# Minibinder design against succinyl-diaminopimelate desuccinylase

## The starting design

The starting design is a helical minibinder of 65 residues, modelled against bacterial succinyl-diaminopimelate desuccinylase.

Target sequence: MSETALDLARALISCPSVTPQDGGTLGVLESRLKASGFRTHRLTFHEEGTPDIDNLYARFGSGAPCLVFAGHTDVVPVGTATDWRFDPFAAKVEDGQLWGRGAADMKGAIAAFTAAALTFIEQHKDFKGSIAFLITGDEEGPSINGTIKLLKWAAEQGEHFDHCIVGEPTNPQVLGDMIKIGRRGSLNGILSITGKQGHVAYPHRADNPVPKLMRLIEALIGTPLDEGTDHFDASNLEVVALSSGTDAYNVIPAKAEARFNIRFNDLWTPQTLELELLARLDSVAEGTAYTLTFEPCNALAFITKPDQFTDLVANAIEKQTGRRPELSTTGGTSDARFISAYCPVVEFGLVGQTMHMVDERVSVADIATLETIYTSILEGYFP

Starting binder sequence: SMTDEEVIAEIDRQIEEMAKYGDGRVPKIVKEIQDNLPPEERIKMYKRLKEVLKKMIERAKRRRQ

Co-folded model of the target and the binder:
Amino acid sequence: MSETALDLARALISCPSVTPQDGGTLGVLESRLKASGFRTHRLTFHEEGTPDIDNLYARFGSGAPCLVFAGHTDVVPVGTATDWRFDPFAAKVEDGQLWGRGAADMKGAIAAFTAAALTFIEQHKDFKGSIAFLITGDEEGPSINGTIKLLKWAAEQGEHFDHCIVGEPTNPQVLGDMIKIGRRGSLNGILSITGKQGHVAYPHRADNPVPKLMRLIEALIGTPLDEGTDHFDASNLEVVALSSGTDAYNVIPAKAEARFNIRFNDLWTPQTLELELLARLDSVAEGTAYTLTFEPCNALAFITKPDQFTDLVANAIEKQTGRRPELSTTGGTSDARFISAYCPVVEFGLVGQTMHMVDERVSVADIATLETIYTSILEGYFP
Amino acid sequence: SMTDEEVIAEIDRQIEEMAKYGDGRVPKIVKEIQDNLPPEERIKMYKRLKEVLKKMIERAKRRRQ
Repeated sequence: MSETALDLARALISCPSVTPQDGGTLGVLESRLKASGFRTHRLTFHEEGTPDIDNLYARFGSGAPCLVFAGHTDVVPVGTATDWRFDPFAAKVEDGQLWGRGAADMKGAIAAFTAAALTFIEQHKDFKGSIAFLITGDEEGPSINGTIKLLKWAAEQGEHFDHCIVGEPTNPQVLGDMIKIGRRGSLNGILSITGKQGHVAYPHRADNPVPKLMRLIEALIGTPLDEGTDHFDASNLEVVALSSGTDAYNVIPAKAEARFNIRFNDLWTPQTLELELLARLDSVAEGTAYTLTFEPCNALAFITKPDQFTDLVANAIEKQTGRRPELSTTGGTSDARFISAYCPVVEFGLVGQTMHMVDERVSVADIATLETIYTSILEGYFP
Repeated sequence: SMTDEEVIAEIDRQIEEMAKYGDGRVPKIVKEIQDNLPPEERIKMYKRLKEVLKKMIERAKRRRQ
């Protein structure tokens, strides 16, 4: 019996896969894919100090070209469950909507692509190429034991990928209005100044770091990093925390620090950002000793420059919706940042207006339309 | 205006000079850029950084005097 995209979406939502728990989601997917001739691999990755994460790799066929669908089955916490109109894991269909945690982000798109792929394989048994799935249980959390390790494993097995679609909920208002072709990177930093503690009444016996930190911060934020590009908004630096470590009104503190985040476009790498910030600080420090450090960066900027593949996706969307999607790099990070090192990747899924919210929901009609869009992509991708 | 080859030579000179006056952080970062970017991307970065590095070297020299 053929299973609908809606039925599969409901089955996935019914698994309470709050990171790092799988809740049975990968088993639901694996059983359908294996039954249709996919080779499947269930993989648990480990790293000290992090939760173990289950992942699924599946592939139908072995040849080129290989089209990959990537996504995640984990979901964010539901908050207070009694604030929801329906149980967040009941997968209720009501008022033309599918209600549940993960409906928009991104179990609905996983279900739509799976249904499209299984139908495509049934109808095109001798197509040339292969279809693969990269499905992780950790995109919403630290992403240490998820897609990055799944990709490394696949490469070590000799798997090769030609293009990828990530099913994140990219459409801000209506299905078909946006494809993501890239994302800005993210870099966290700390700026510290060591002073000399003392009583405020005797400032000559102390060395107040706070005014010095304020001057250094102004150097970081006072000039834009860039003006953007054809495909990206300007990079921006935001100071998000300030601390001197003391509550006392009569004590000049011994130290002051600022924590900041940079969202950066493809004009920058963490290394060139570090040089730029050092140059700004050097220009105003005038001998002030400061410490600038960065957390390891796991989110570089990436872009799939528009080409035949992006046209294929945009044309399929326009054919099925009547809308030509905007090609965008806005929003936060996704697993596409890891996939871009292996093949060109774009993101397209459902409308994202309610993702991560109480009463997360998607249009049932949109799930069906997304399935037809993914079918059109498969038919255009494989001649 | 400088050719791409002249820009590369100037960055190499700046790295060598910066190594004389600093704690080695800046030359190390520039080396990482050289090692990890293709040539055409390096040239774009070098053109952006040339004036910044010049000023940093001048300040480092003044602090040593």

All structures and outcomes here are computed, with effects on binding inferred from models of the complex rather than measured.

The binder's helices 2 and 3 lie against a target helix and its flanking loops, from Leu267 to Leu292. Binder Val26, Ile29 and Leu49 cover Leu275, with Ile33, Met45 and Met56 packing to either side. Binder Arg48 reaches the loop at Leu267 and Trp268, Arg25 forms a salt bridge with Glu274, and Arg59 and Arg63 pair with Asp282.

Each variant is built on, and compared with, the template: the best design up to that point. Substitutions are always in the binder.

## Helix 3 over target Leu275

Changing isoleucine 11 to valine and valine 52 to isoleucine is predicted to be neutral. Position 11, in helix 1, makes no stable target contact with either residue. Val52 only grazes target Glu276 and Ala279, whereas the larger isoleucine rests on Thr272, Leu275 and Glu276. Elsewhere, binder Arg25 trades Glu274 and the Leu292 backbone for Asp282 and Tyr290, Lys44 pairs with target Asp266, and Met45 leaves Thr272. These gains and losses may cancel, and the template is unchanged.

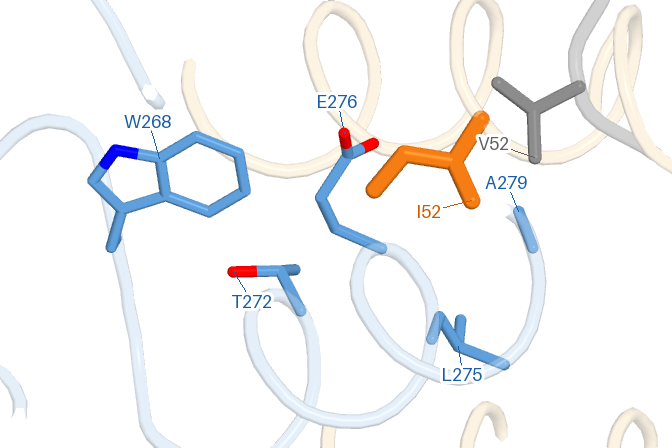
Valine 52 to isoleucine near target Thr272, Leu275 and Glu276, with the old side chain gray, the new one orange and target residues blue. Throughout, dashed lines are the polar contacts of just the one model drawn; the discussion ignores those that don't recur across predictions.

With leucine 49 to valine and lysine 61 to arginine, predicted affinity increases. Valine lies against target Leu275 just as leucine does, and neither residue at 61 engages the target. The contacts do not explain the gain or show which substitution supplies it. Both enter the template.

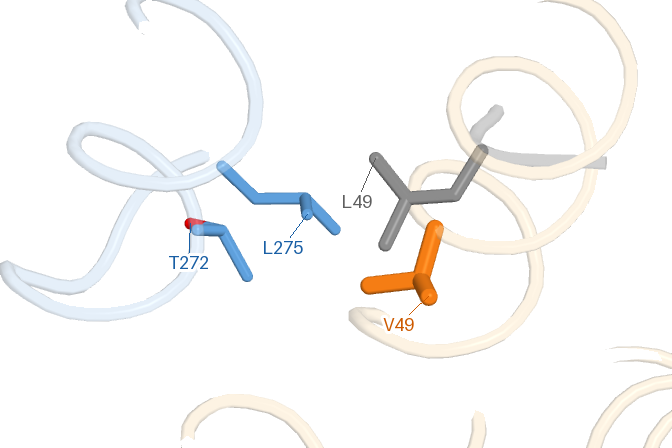
Leucine 49 to valine, with target Thr272 and Leu275.

## The flanks, from the Asp266 loop to Asp282

Glutamate 32 to histidine with methionine 45 to tyrosine is predicted to be strongly deleterious, and no reliable complex emerges. In the template, Glu32 skims target Gln271, while Met45 fits against Leu267, Trp268, Thr269 and Thr272. A rigid aromatic ring may be too bulky for that spot, though the histidine could also contribute. Neither is kept.

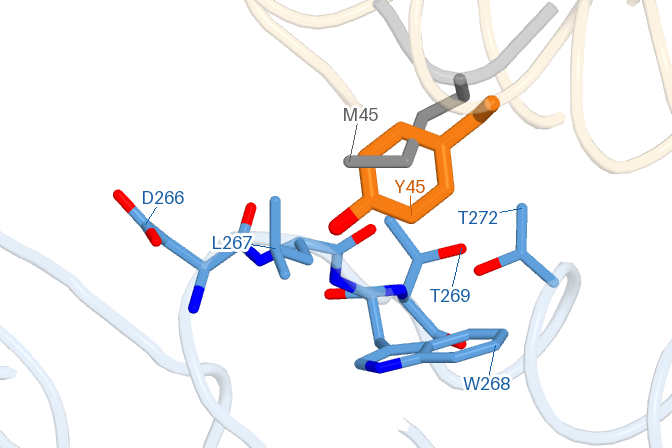
Methionine 45 to tyrosine, overlaid on the template's pose beside target Leu267, Trp268, Thr269 and Thr272.

Predicted affinity decreases sharply for lysine 54 to glutamine with arginine 59 to glutamate, and the variant is dropped. Its placement on the target is uncertain. Lys54 has no lasting target contact, but Arg59 lies on target Asp282 and Ser283. A glutamate there would set one negative charge beside another, making it the likelier cause.

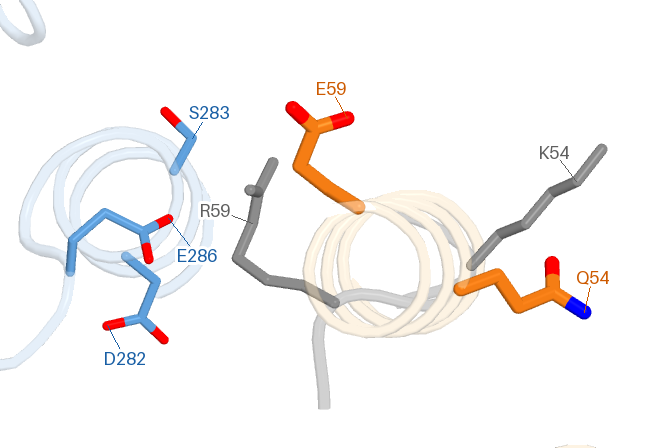
Arginine 59 to glutamate and lysine 54 to glutamine, overlaid on the template's pose with target Asp282, Ser283 and Glu286.

The pairing of methionine 45 to serine and arginine 59 to histidine is predicted to be beneficial. Serine gives up methionine's packing on the target loop and only brushes Thr269 and Thr272, while histidine retains Ser283. Binder Arg25 shifts from Glu274 and the Leu292 backbone to a salt bridge with Asp282, and Glu32 settles on Gln271. Less favorably, binder Val26 loses Leu275 and Asp23 approaches the like-charged Asp282. Smaller side chains may let the binder reseat itself, although neither substitution can be credited alone. Both are carried forward.

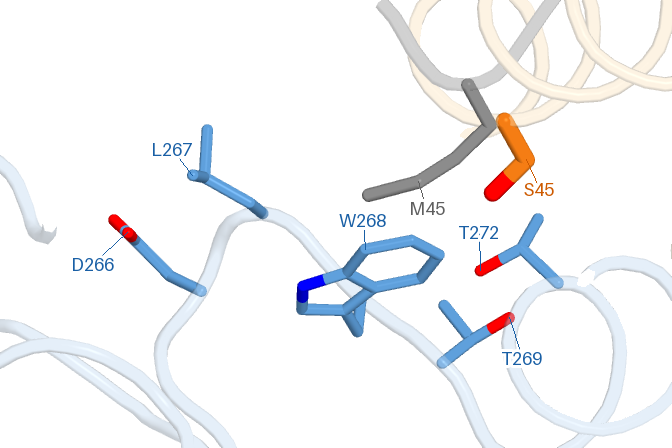
Methionine 45 to serine beside target Asp266 through Thr269 and Thr272.

Arginine 25 to glutamate plus serine 45 to threonine brings a large decrease in predicted affinity, with no dependable binding geometry. The template's Arg25 lies along target Leu278, pairs with Asp282 and hydrogen-bonds to Tyr290. Reversing its charge probably turns attraction into repulsion. Threonine adds only a methyl group at a lightly touching position, but its effect is not isolated. The template stands.

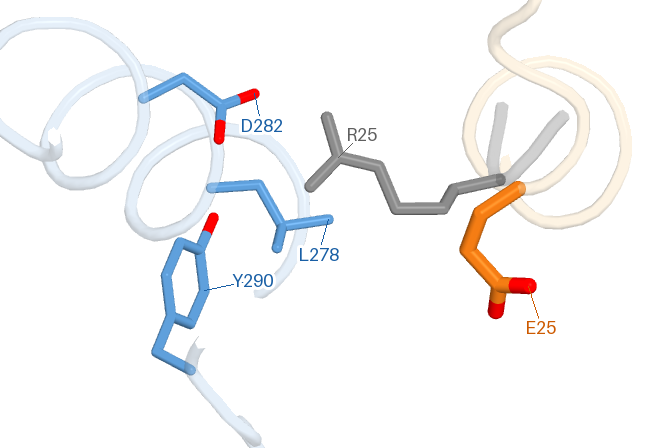
Arginine 25 to glutamate, with target Leu278, Asp282 and Tyr290.

Substituting glutamate 32 to lysine and methionine 56 to serine is predicted to be highly deleterious, leaving the binding mode unresolved. Glu32 touches target Gln271 and sits near Glu274, so lysine might seem a better charge match. Met56, however, covers target Leu275 and Ala279, which a small polar serine is unlikely to do. That loss may dominate, and both substitutions are discarded.

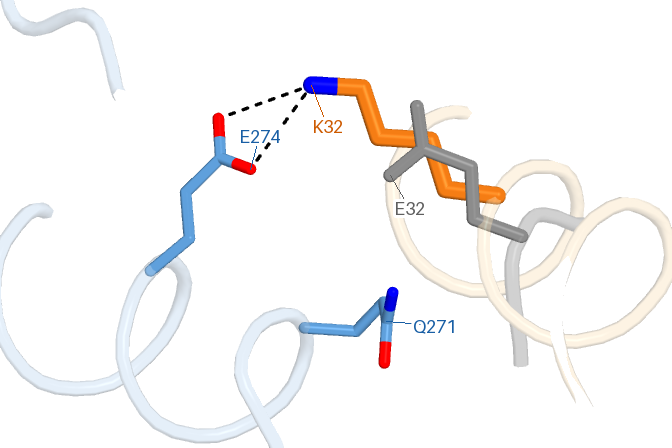
Glutamate 32 to lysine near target Gln271 and Glu274.

## The Leu275 patch and its polar rim

Valine 52 to isoleucine, now made alone, increases predicted affinity and joins the template. Both side chains contact target Leu275 and Glu276, and binder Arg48 gains a hydrogen bond to the Leu267 backbone. The extra carbon plausibly tightens the fit. The earlier neutral result involved another template and an accompanying substitution, so the benefit may depend on context.

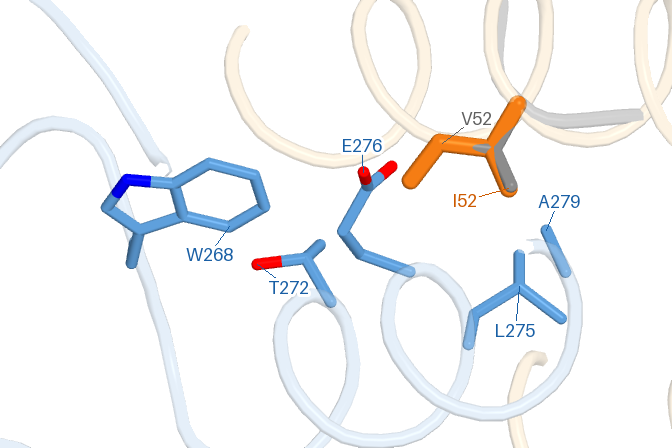
Valine 52 to isoleucine among target Trp268, Thr272, Leu275, Glu276 and Ala279.

For arginine 25 to tyrosine, predicted affinity falls steeply and the complex cannot be modelled with confidence. Tyrosine could in principle pack on target Leu278 and form a hydrogen bond, but it cannot replace the salt bridge to Asp282. Together with the glutamate variant, this suggests that arginine's charge and reach matter. Arg25 stays.

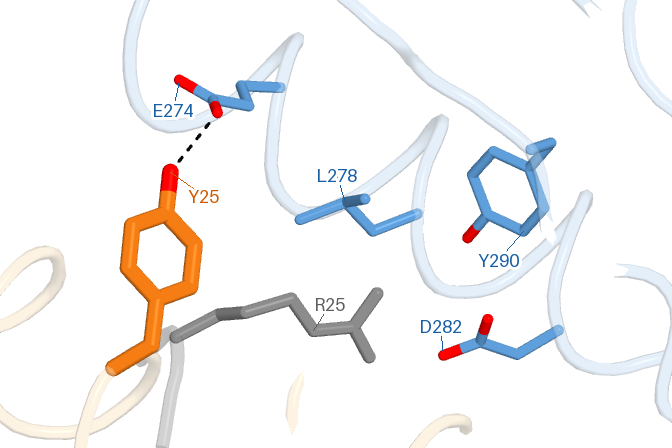
Arginine 25 to tyrosine, with target Glu274, Leu278, Asp282 and Tyr290.

Lysine 44 to aspartate combined with methionine 56 to valine is also predicted to be strongly deleterious, and yields no convincing pose. Lys44 hydrogen-bonds to the backbone of target Asp266 and lies against Leu267, so aspartate would bring like charges together. Valine is hydrophobic but may be too short to span target Leu275 and Ala279. Either could account for the loss, and neither is retained.

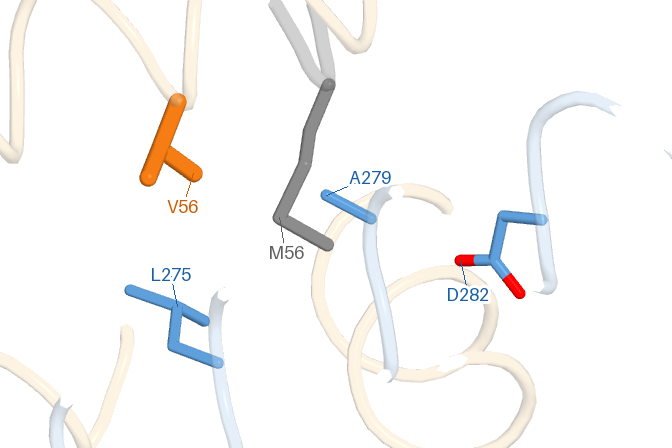
Methionine 56 to valine, overlaid on the template's pose near target Leu275, Ala279 and Asp282.

Predicted affinity rises with glycine 24 to glutamate and lysine 55 to arginine, and both pass into the template. Loop position 24 stays clear of the target, and arginine preserves lysine's salt bridge with target Glu276. Binder Asp23 is no longer close to Asp282. Relief of that repulsion, or better pairing by arginine's broad guanidinium group, could explain the gain.

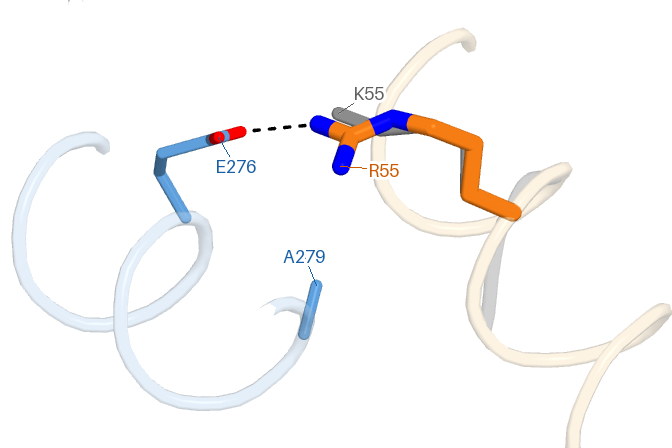
Lysine 55 to arginine, with target Glu276 and Ala279.

Lysine 44 to methionine is predicted to be neutral, so lysine remains. Methionine loses the contacts with target Asp266 and Leu267, while binder Arg48 picks up packing on Thr272. Lysine's contacts thus appear dispensable, suggesting that their loss alone does not explain the aspartate variant.

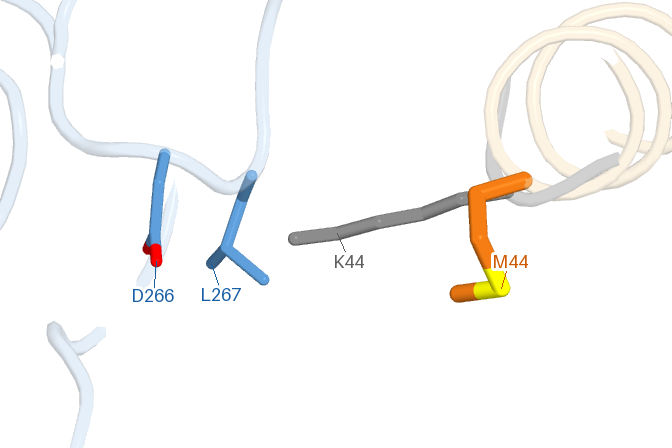
Lysine 44 to methionine beside target Asp266 and Leu267.

Isoleucine 52 to tyrosine causes a large decrease in predicted affinity and is not adopted. The model finds no secure placement. Isoleucine fits against target Leu275 and Glu276, in a space that apparently admits a little more than valine but not an aromatic ring.

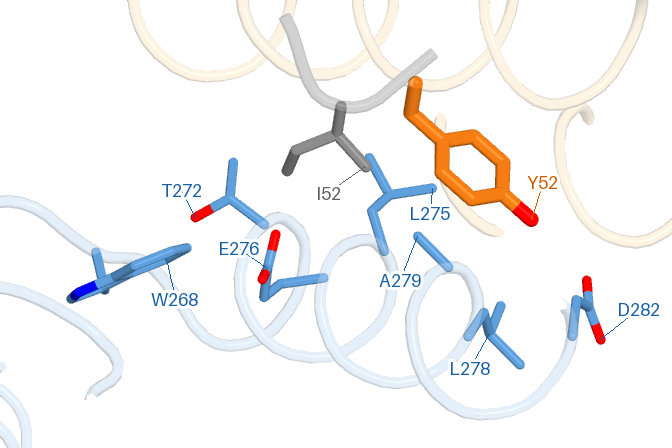
Isoleucine 52 to tyrosine, with target residues including Thr272, Leu275, Glu276 and Ala279.

The substitution of isoleucine 29 to glutamate is predicted to be severely deleterious, again without a trustworthy complex. Ile29 nestles against target Gln271, Glu274 and Leu275. Glutamate would likely bury a charge against the leucine and repel Glu274, and isoleucine is kept.

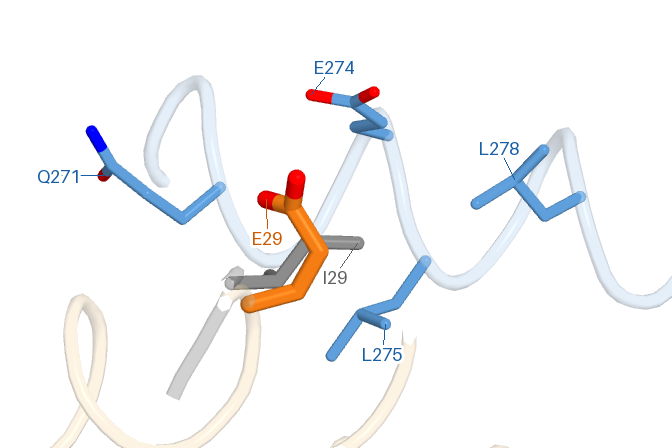
Isoleucine 29 to glutamate among target Gln271, Glu274, Leu275 and Leu278.

## The resulting complex

The best design carries Glu24, Ser45, Val49, Ile52, Arg55, His59 and Arg61. Its predicted binding is far better than the starting design's, and its interface is confidently modelled.

Final binder sequence: SMTDEEVIAEIDRQIEEMAKYGDERVPKIVKEIQDNLPPEERIKSYKRVKEILKRMIEHARRRRQ

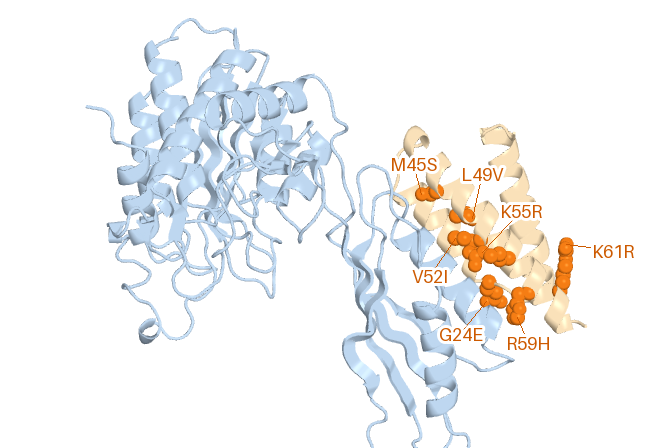
The whole final complex, with the target pale blue, the binder pale orange and side chains that differ from the start as orange spheres.

## What the target wants from a binder

The predictions favor aliphatic packing around target Leu275, supplied by binder Ile29, Val49, Ile52, Leu53 and Met56. Position 52 suits a medium branched side chain, and 56 seems to need a long hydrophobic one, though it was only changed in pairs.

At the acidic rim, they favor binder Arg25 facing Asp282 and Arg55 facing Glu276. Binder His59 contacts Asp282 and Ser283, while Arg48 holds the loop at Leu267 and Trp268. Serine is accommodated at 45, and 44 tolerates methionine.

The models argue against tyrosine at 25 or 52 and glutamate at 29. With less certainty, since the evidence comes from paired substitutions, they also disfavor acidic residues at 25, 44 and 59, an aromatic ring at 45, and short side chains at 56.